# Nanobody design against the molybdopterin synthase sulfur carrier subunit

The target is a bacterial molybdopterin synthase sulfur carrier subunit.

Target sequence: MSVHVKYFASLRETIGRSSDEISITGPATVEQIWQQTTSGMQRPERVLVAINQEYADFAQVVNDGDEVAFFPPVTGG

Starting nanobody (both chains are numbered sequentially): QVQLVESGGGLVQAGGSLRLSCAASGLTDIINRRGWFRQAPGKEREFVAAINIFGTTEYADSVKGRFTISRDNSKNTQYLQMNSLKPEDTAVYYCAADDGFHGREESDYDYWGQGTQVTVSS

Folding the sequences together gives this model.
Amino acid sequence: MSVHVKYFASLRETIGRSSDEISITGPATVEQIWQQTTSGMQRPERVLVAINQEYADFAQVVNDGDEVAFFPPVTGG
Amino acid sequence: QVQLVESGGGLVQAGGSLRLSCAASGLTDIINRRGWFRQAPGKEREFVAAINIFGTTEYADSVKGRFTISRDNSKNTQYLQMNSLKPEDTAVYYCAADDGFHGREESDYDYWGQGTQVTVSS
Repeated sequence: MSVHVKYFASLRETIGRSSDEISITGPATVEQIWQQTTSGMQRPERVLVAINQEYADFAQVVNDGDEVAFFPPVTGG
Repeated sequence: QVQLVESGGGLVQAGGSLRLSCAASGLTDIINRRGWFRQAPGKEREFVAAINIFGTTEYADSVKGRFTISRDNSKNTQYLQMNSLKPEDTAVYYCAADDGFHGREESDYDYWGQGTQVTVSS
């Protein structure tokens, strides 16, 4: 399974890069993708996720060829 | 408090070009979608263009091929490059933003600028 991972906004600085391309045997949840791409980095409290430009959650299963995006919520002043 | 401020409006001859800018402040991070709307005198505000955090763009049919929306996330600024301007492009242009990814409805956008006047003379 091939998954395109992207990091946006301040997460790019936190992660230290803007994207990852990963291969996984078998089905995986968004949570498992996060663990693999970030080497188990402690997830910031308010990380949001999208699959193929639609909001998703960390329990959702990711399919081959999906684009998984991680980003923080926008907080106004 | 989030604020959007447009700049770059003005008077231009038909066939000319103009580039609008919209700077955002009061955000702790990058907002997902940036858009432009416009309102001509006596008319309802209409959708012009939008770009989301992924780089996906949408354009009104009336401007497709002539206008280009872009964003510079490092400056928290969006742009509208307007080429081949026509008198019917005369309007107040408003920048807008929200946390969605898609859609052209005015009600989808949470944040709005004050508007900048664009006048295209024949």

All structures here are predictions, and every effect on binding is computed from them rather than measured.

## CDR1 and CDR2

Round 1 applies I31V+I53M to the starting nanobody, for a large predicted gain. In CDR1, the smaller Val31 keeps the old isoleucine's contact with target Val74 and adds Pro72. In CDR2, Ile53 lay against target Phe8 alone, whereas Met53 also reaches Phe71, plausibly because its long, flexible side chain can settle against both rings. Meanwhile, binder Asp29 loses its hydrogen bonds to target Ser10, and binder Ile30 leaves target Ala9. This round cannot divide the credit between the substitutions, and both enter the working design.

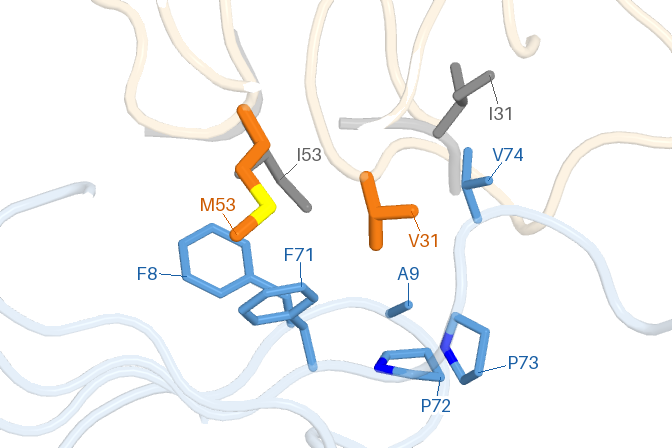
I31V+I53M near target Phe8, Phe71, Pro72 and Val74, with old side chains in gray, new ones in orange and target residues in blue. These views use one predicted model apiece and draw its polar contacts as dashes; some don't hold up in repeat predictions, and the text doesn't count them.

Round 2 tests T28I+D99G, which is less likely to bind, by the model. Binder Thr28 hydrogen-bonded to the backbone of target Pro73 and Val74 and rested against Val74. Ile28, lacking a hydroxyl, makes only a backbone hydrogen bond to Thr75. In CDR3, Gly99 retains the backbone bond to target Tyr55 but gives up the aspartate's contact with Val74. Either change could be responsible, and neither is kept.

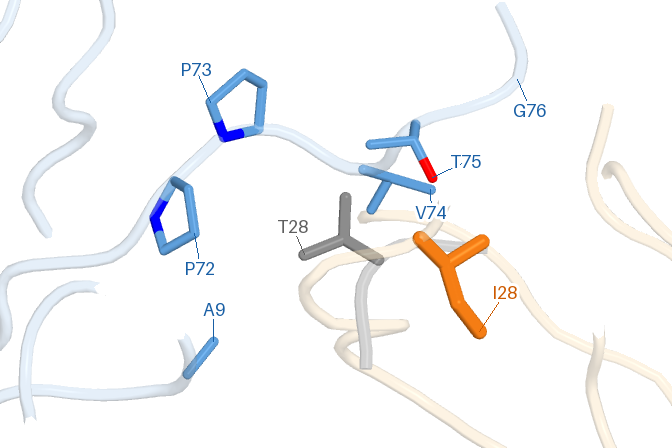
T28I beside the target loop from Pro72 to Gly76.

In round 3, N52V brings a large predicted loss. Asn52 in CDR2 hydrogen-bonded to target Gln53, and with valine the model finds no reliable way to place the nanobody. Valine has no polar side-chain group to offer the glutamine, so the missing bond is a likely cause, though the asparagine may also help shape its loop.

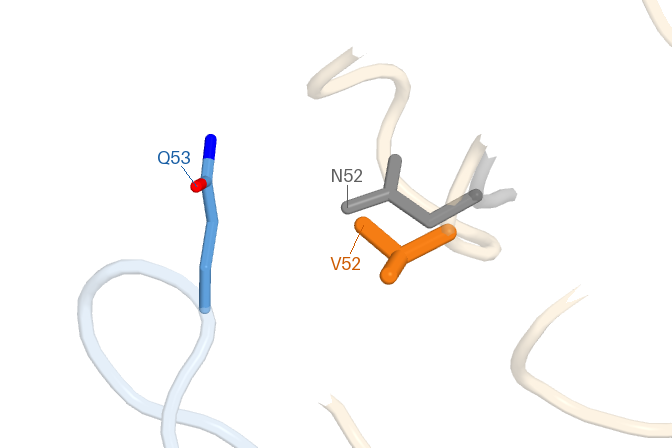
N52V next to target Gln53.

Round 4 makes N32A, and the result is a predicted gain. Binder Asn32 hydrogen-bonded to target Tyr55, while Ala32 only grazes Val74. Its neighbors, however, make new contacts: Ile30 returns to target Ala9, and Val31 meets target Phe71. The smaller residue seems to let CDR1 sit better on this nonpolar surface, which may be worth more than the hydrogen bond. Ala32 joins the working design.

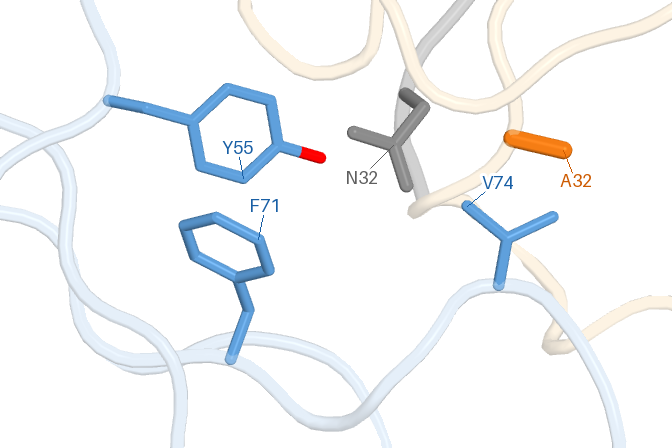
N32A with target Tyr55, Phe71 and Val74.

With M53I+H102N in round 5, the nanobody is much less likely to bind, by the model. Binder Met53 spanned target Phe8 and Phe71, and His102 in CDR3 hydrogen-bonded to the backbone of target Gln53. The variant's placement is too uncertain to show what the replacements do, or which matters more. Both are dropped.

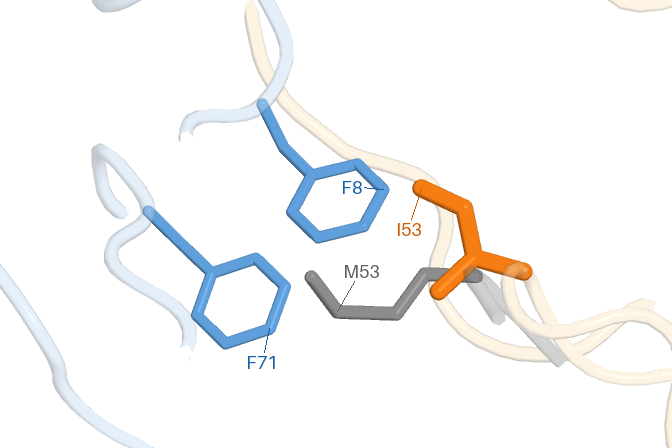
M53I beside target Phe8 and Phe71.

## CDR3 and the start of CDR1

Round 6 pairs D29S+F101I, at a large predicted loss. Binder Asp29 only brushed target Ala9, but Phe101 lay among target Ala50, Gln53, Glu54, Tyr55 and Phe71. No dependable complex emerges for the variant. Replacing that broad ring with a smaller, branched side chain is the more likely cause, although the pairing leaves this unproven.

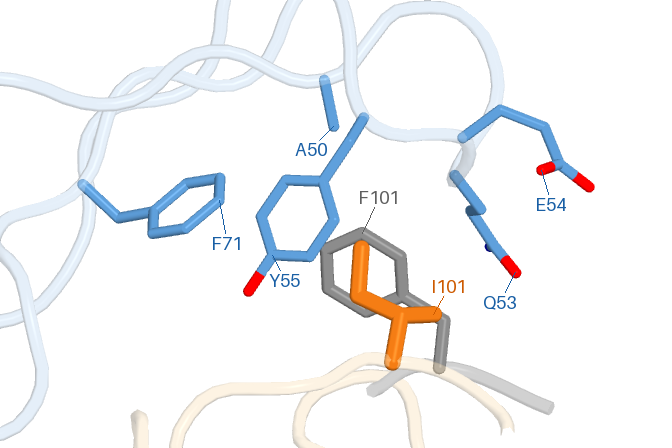
F101I among target Ala50, Gln53, Glu54, Tyr55 and Phe71.

Round 7, D99Y+H102R, also gives a large predicted loss. Locally, it looks attractive. Binder Tyr99 preserves the contacts with target Tyr55 and Val74 and adds a hydrogen bond to the Thr75 backbone. Arg102 keeps the bond to the target's Gln53 backbone and forms a salt bridge with Glu54. But the nanobody shifts on the target, and binder Thr28 loses its hydrogen bonds to Pro73 and Val74. The bulkier residues may be making their new contacts at the expense of CDR1.

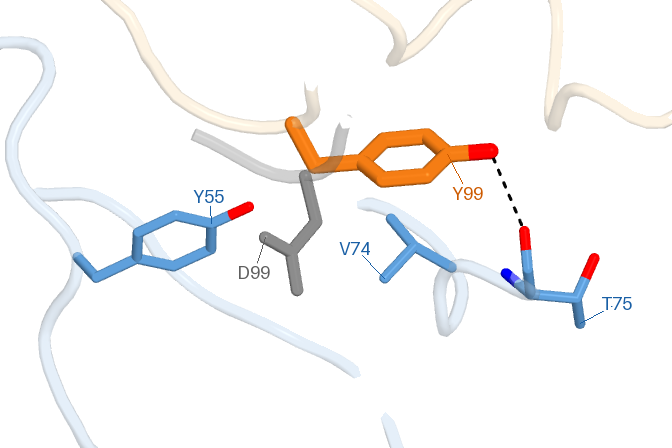
D99Y with target Tyr55, Val74 and Thr75.

In round 8, L27M+I30A yields a predicted gain. Binder Leu27 scarcely reached target Val74, while Met27 sits against it. Ala30 maintains the contact with target Ala9 using far less bulk than isoleucine. Binder Ala32 now also rests on Val74, although Thr28 loses a hydrogen bond to that residue's backbone. CDR1 appears to close more snugly around the valine, but neither substitution can be credited alone. The working design takes both.

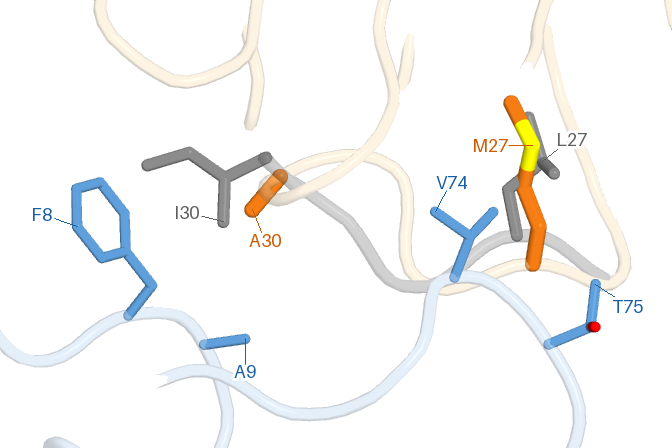
L27M+I30A near target Phe8, Ala9, Val74 and Thr75.

Round 9 tries G26K, and predicted binding is essentially unchanged. Binder Gly26 made only glancing contact with target Thr75, and Lys26 has no lasting partner. This position at the edge of CDR1 apparently has room for a long, charged side chain but no use for it, so glycine stays.

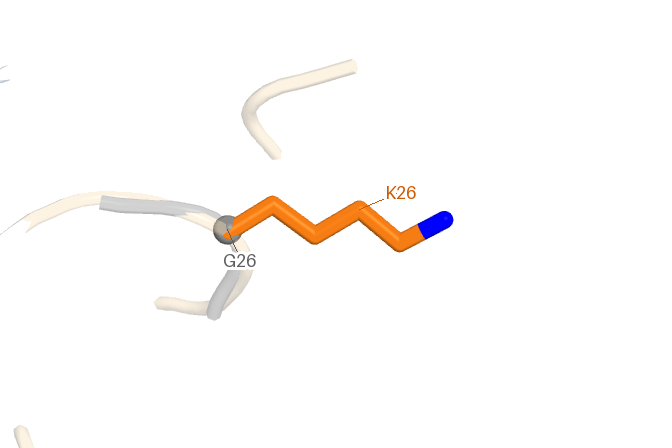
G26K, with no target residue close enough to be drawn.

Round 10 introduces F101Y, which is far less likely to bind, by the model. The only addition is a hydroxyl, yet the nanobody can no longer be placed with any certainty. The site that held binder Phe101, between target Ala50, Gln53, Glu54, Tyr55 and Phe71, may lack the space or the hydrogen-bonding partner for that group. Together with round 6, this suggests a close fit to phenylalanine's shape.

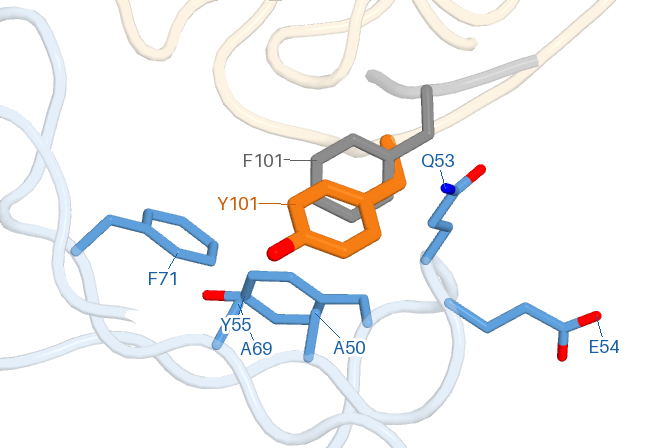
F101Y with target Ala50, Gln53, Glu54, Tyr55, Ala69 and Phe71.

For round 11, D99A+H102A produces a predicted loss. Binder Ala99 retains both the backbone bond to target Tyr55 and the contact with Val74. Ala102, however, loses the histidine's packing against target Gln53 and its hydrogen bond to that residue's backbone. The contacts point to position 102, though a cost from removing the aspartate cannot be excluded. The working design keeps Asp99 and His102.

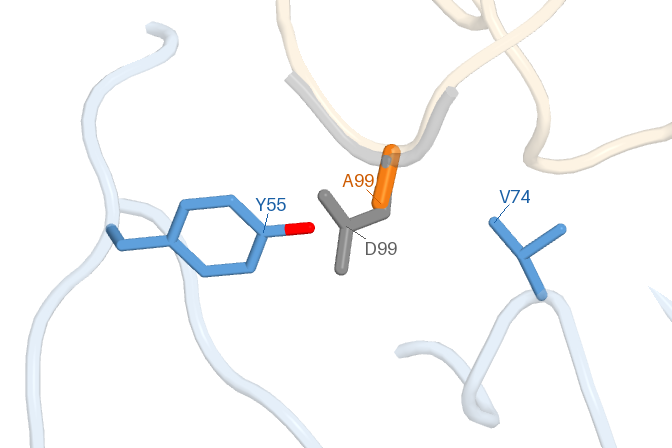
D99A beside target Tyr55 and Val74.

Round 12 makes D108E, with no appreciable predicted change. Neither aspartate nor glutamate at this CDR3 position holds a contact with the target. Lengthening the side chain while preserving its charge therefore has little to act on, and Asp108 remains.

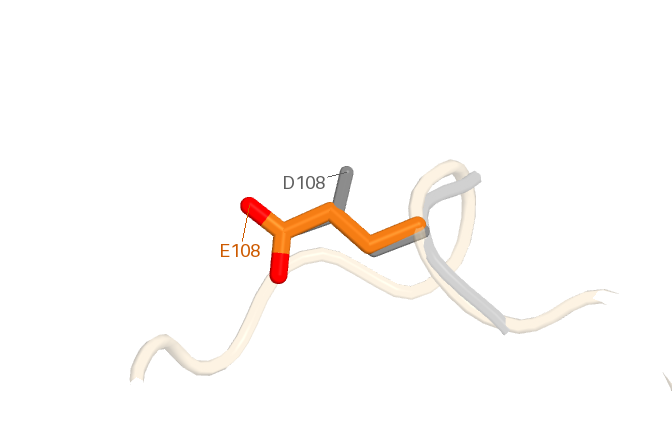
D108E, with no target residue near enough to appear.

## The loops facing target Phe8, Phe71 and Val74

Round 13 tests M53I alone, and the predicted loss is large. Binder Ile53 still touches target Phe8 but falls short of Phe71, and binder Val31 loses its Phe71 contact too. Both side chains at position 53 are hydrophobic, so methionine's reach and flexibility are the likely difference. This supports a major role for I53M in round 1 and suggests that reversing it could suffice to explain round 5.

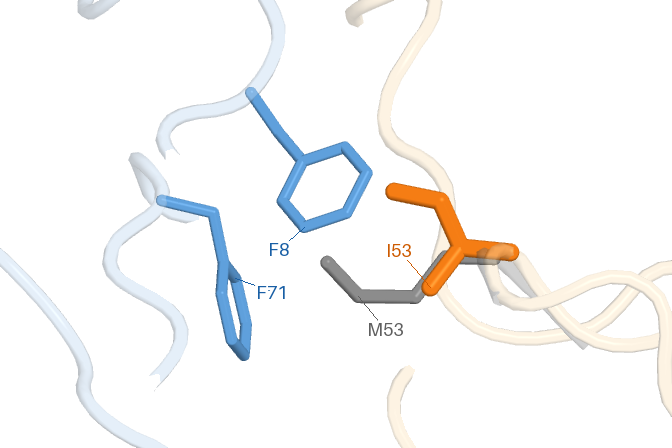
M53I with the target rings of Phe8 and Phe71.

In round 14, G26M+F54L leaves the nanobody much less likely to bind, by the model. Phe54 in CDR2 covered target Phe8, Gln53 and Ala69, whereas binder Gly26 hardly met Thr75. The variant yields no trustworthy complex. Since position 26 tolerated lysine, suspicion falls on the loss of the flat ring at 54, but F54L is not tested alone.

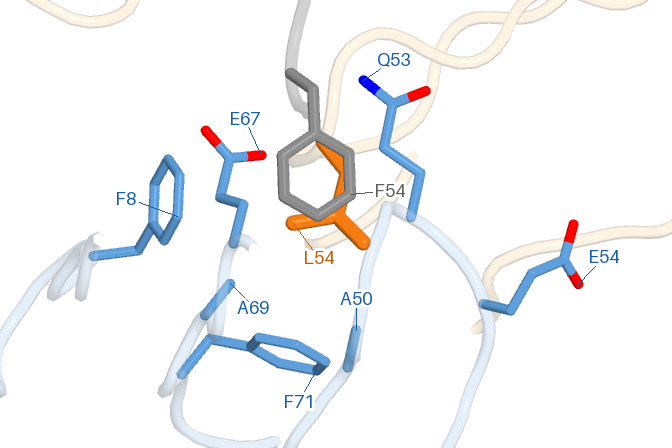
F54L with nearby target residues, including Phe8, Gln53, Ala69 and Phe71.

Round 15 combines D99F+F101L for a large predicted loss. The model cannot settle on a binding arrangement, so new contacts cannot be read. Leucine may fill the site of binder Phe101, beside target Tyr55 and Phe71, less well than the ring did. Phe99 also adds bulk near target Val74, as tyrosine did in round 7. Either or both could explain the result.

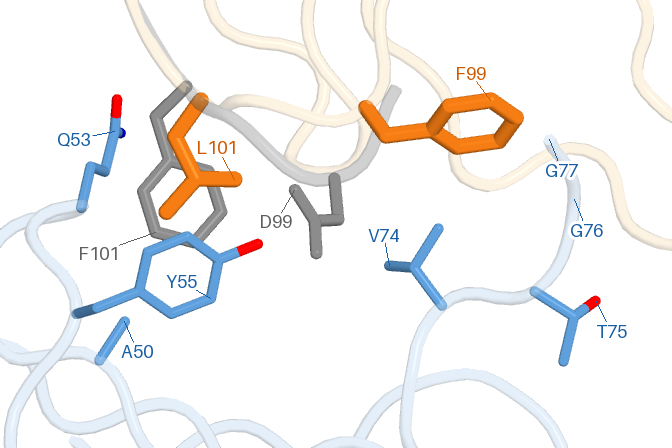
D99F+F101L near target Ala50, Gln53, Tyr55 and the stretch from Val74 to Gly77.

A large predicted loss also follows D98S+Y111D in round 16. In CDR3, Asp98 only skimmed target Val74 and Tyr111 only skimmed Thr75, and their replacements have no steady contacts. The wider effects are more telling: binder Val31 leaves target Phe71, and binder Ala32 and Asp99 leave Val74, although Asp29 gains contact with target Ala9. One or both original residues may support the loops that touch the target.

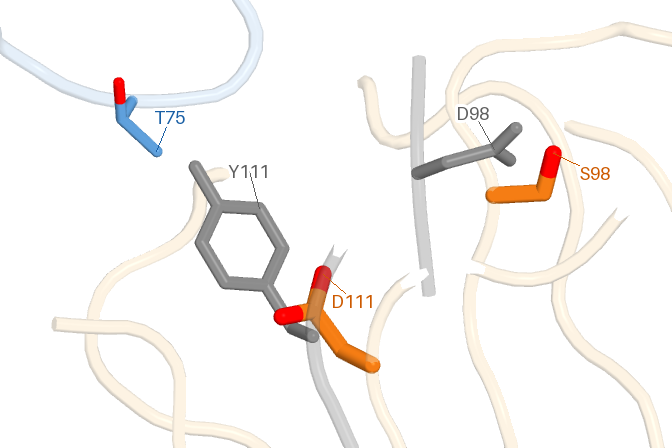
D98S+Y111D near target Thr75.

Round 17 tries V31K, which the model rates far less likely to bind. Binder Val31 nestled against target Phe71 and Val74. Lys31 instead lies against target Phe8 and brings its positive charge close to Arg12. Binder Met27 and Thr28 also lose their packing on Val74, though Asp29 now touches it. Charge repulsion and a disturbed nonpolar cluster probably both contribute.

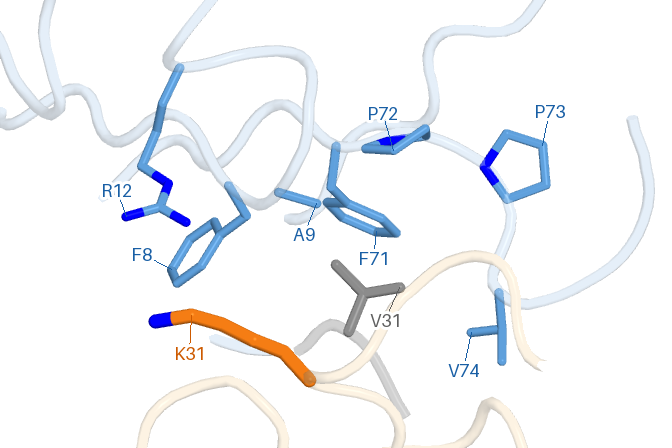
V31K among target Phe8, Arg12, Phe71 and Val74.

Round 18 makes A30M, a predicted loss. Binder Ala30 sat against target Ala9, but Met30 finds no stable contact. Binder Met27 also leaves target Val74, while Thr28 regains a hydrogen bond to its backbone. Both alanine and isoleucine could touch Ala9, so methionine's length may suit this spot poorly. Alanine stays.

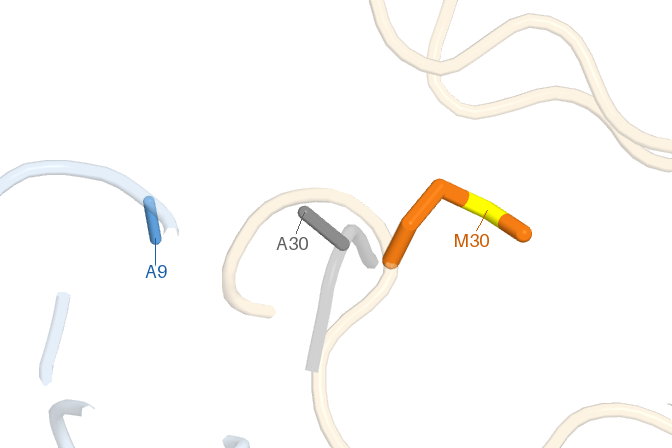
A30M beside target Ala9.

## What this target wants

The best design overall is the working design from round 8, which carries L27M+I30A+I31V+N32A+I53M. It shows a large predicted gain over the start, and its interface is modelled with confidence.

Final sequence: QVQLVESGGGLVQAGGSLRLSCAASGMTDAVARRGWFRQAPGKEREFVAAINMFGTTEYADSVKGRFTISRDNSKNTQYLQMNSLKPEDTAVYYCAADDGFHGREESDYDYWGQGTQVTVSS

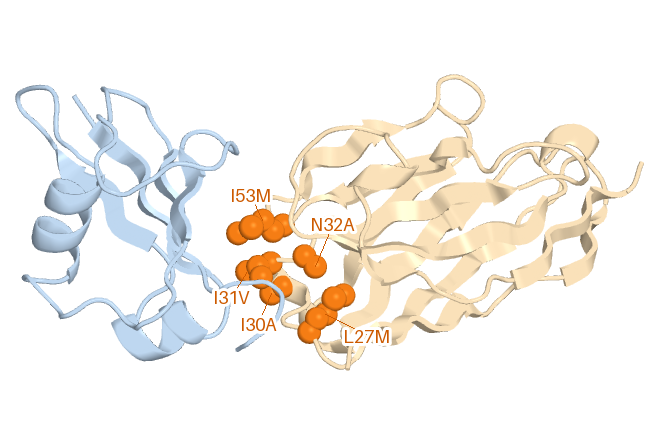
The final complex, with the target in pale blue, the nanobody in pale orange and the side chains that differ from the start as orange spheres.

The predictions favor nonpolar coverage of target Phe8, Phe71 and Val74. Binder position 53 does best with methionine, which reaches both rings where isoleucine reaches only Phe8. CDR1 favors a compact valine at 31 and alanine at 32, while methionine at 27 and alanine at 30 are supported as a pair.

The model also favors retaining phenylalanine at binder position 101, where even tyrosine is costly. Binder Phe54, over target Phe8 and Ala69, looks worth keeping too, though that evidence comes from a paired change.

Polar contacts center on target Gln53, which hydrogen-bonds with binder Asn52, Thr56 and His102. Of these, only Asn52 is tested alone, and Thr56 is untested. Binder Thr28 and Asp99 add backbone hydrogen bonds to target Val74 and Tyr55, respectively.

The predictions argue against positive charge at binder position 31, methionine at 30 and valine at 52. They also suggest caution with large rings at 99, and with changing Asp98 and Tyr111 despite their slight contact with the target. Lysine at 26 and glutamate at 108 are tolerated but offer no predicted benefit.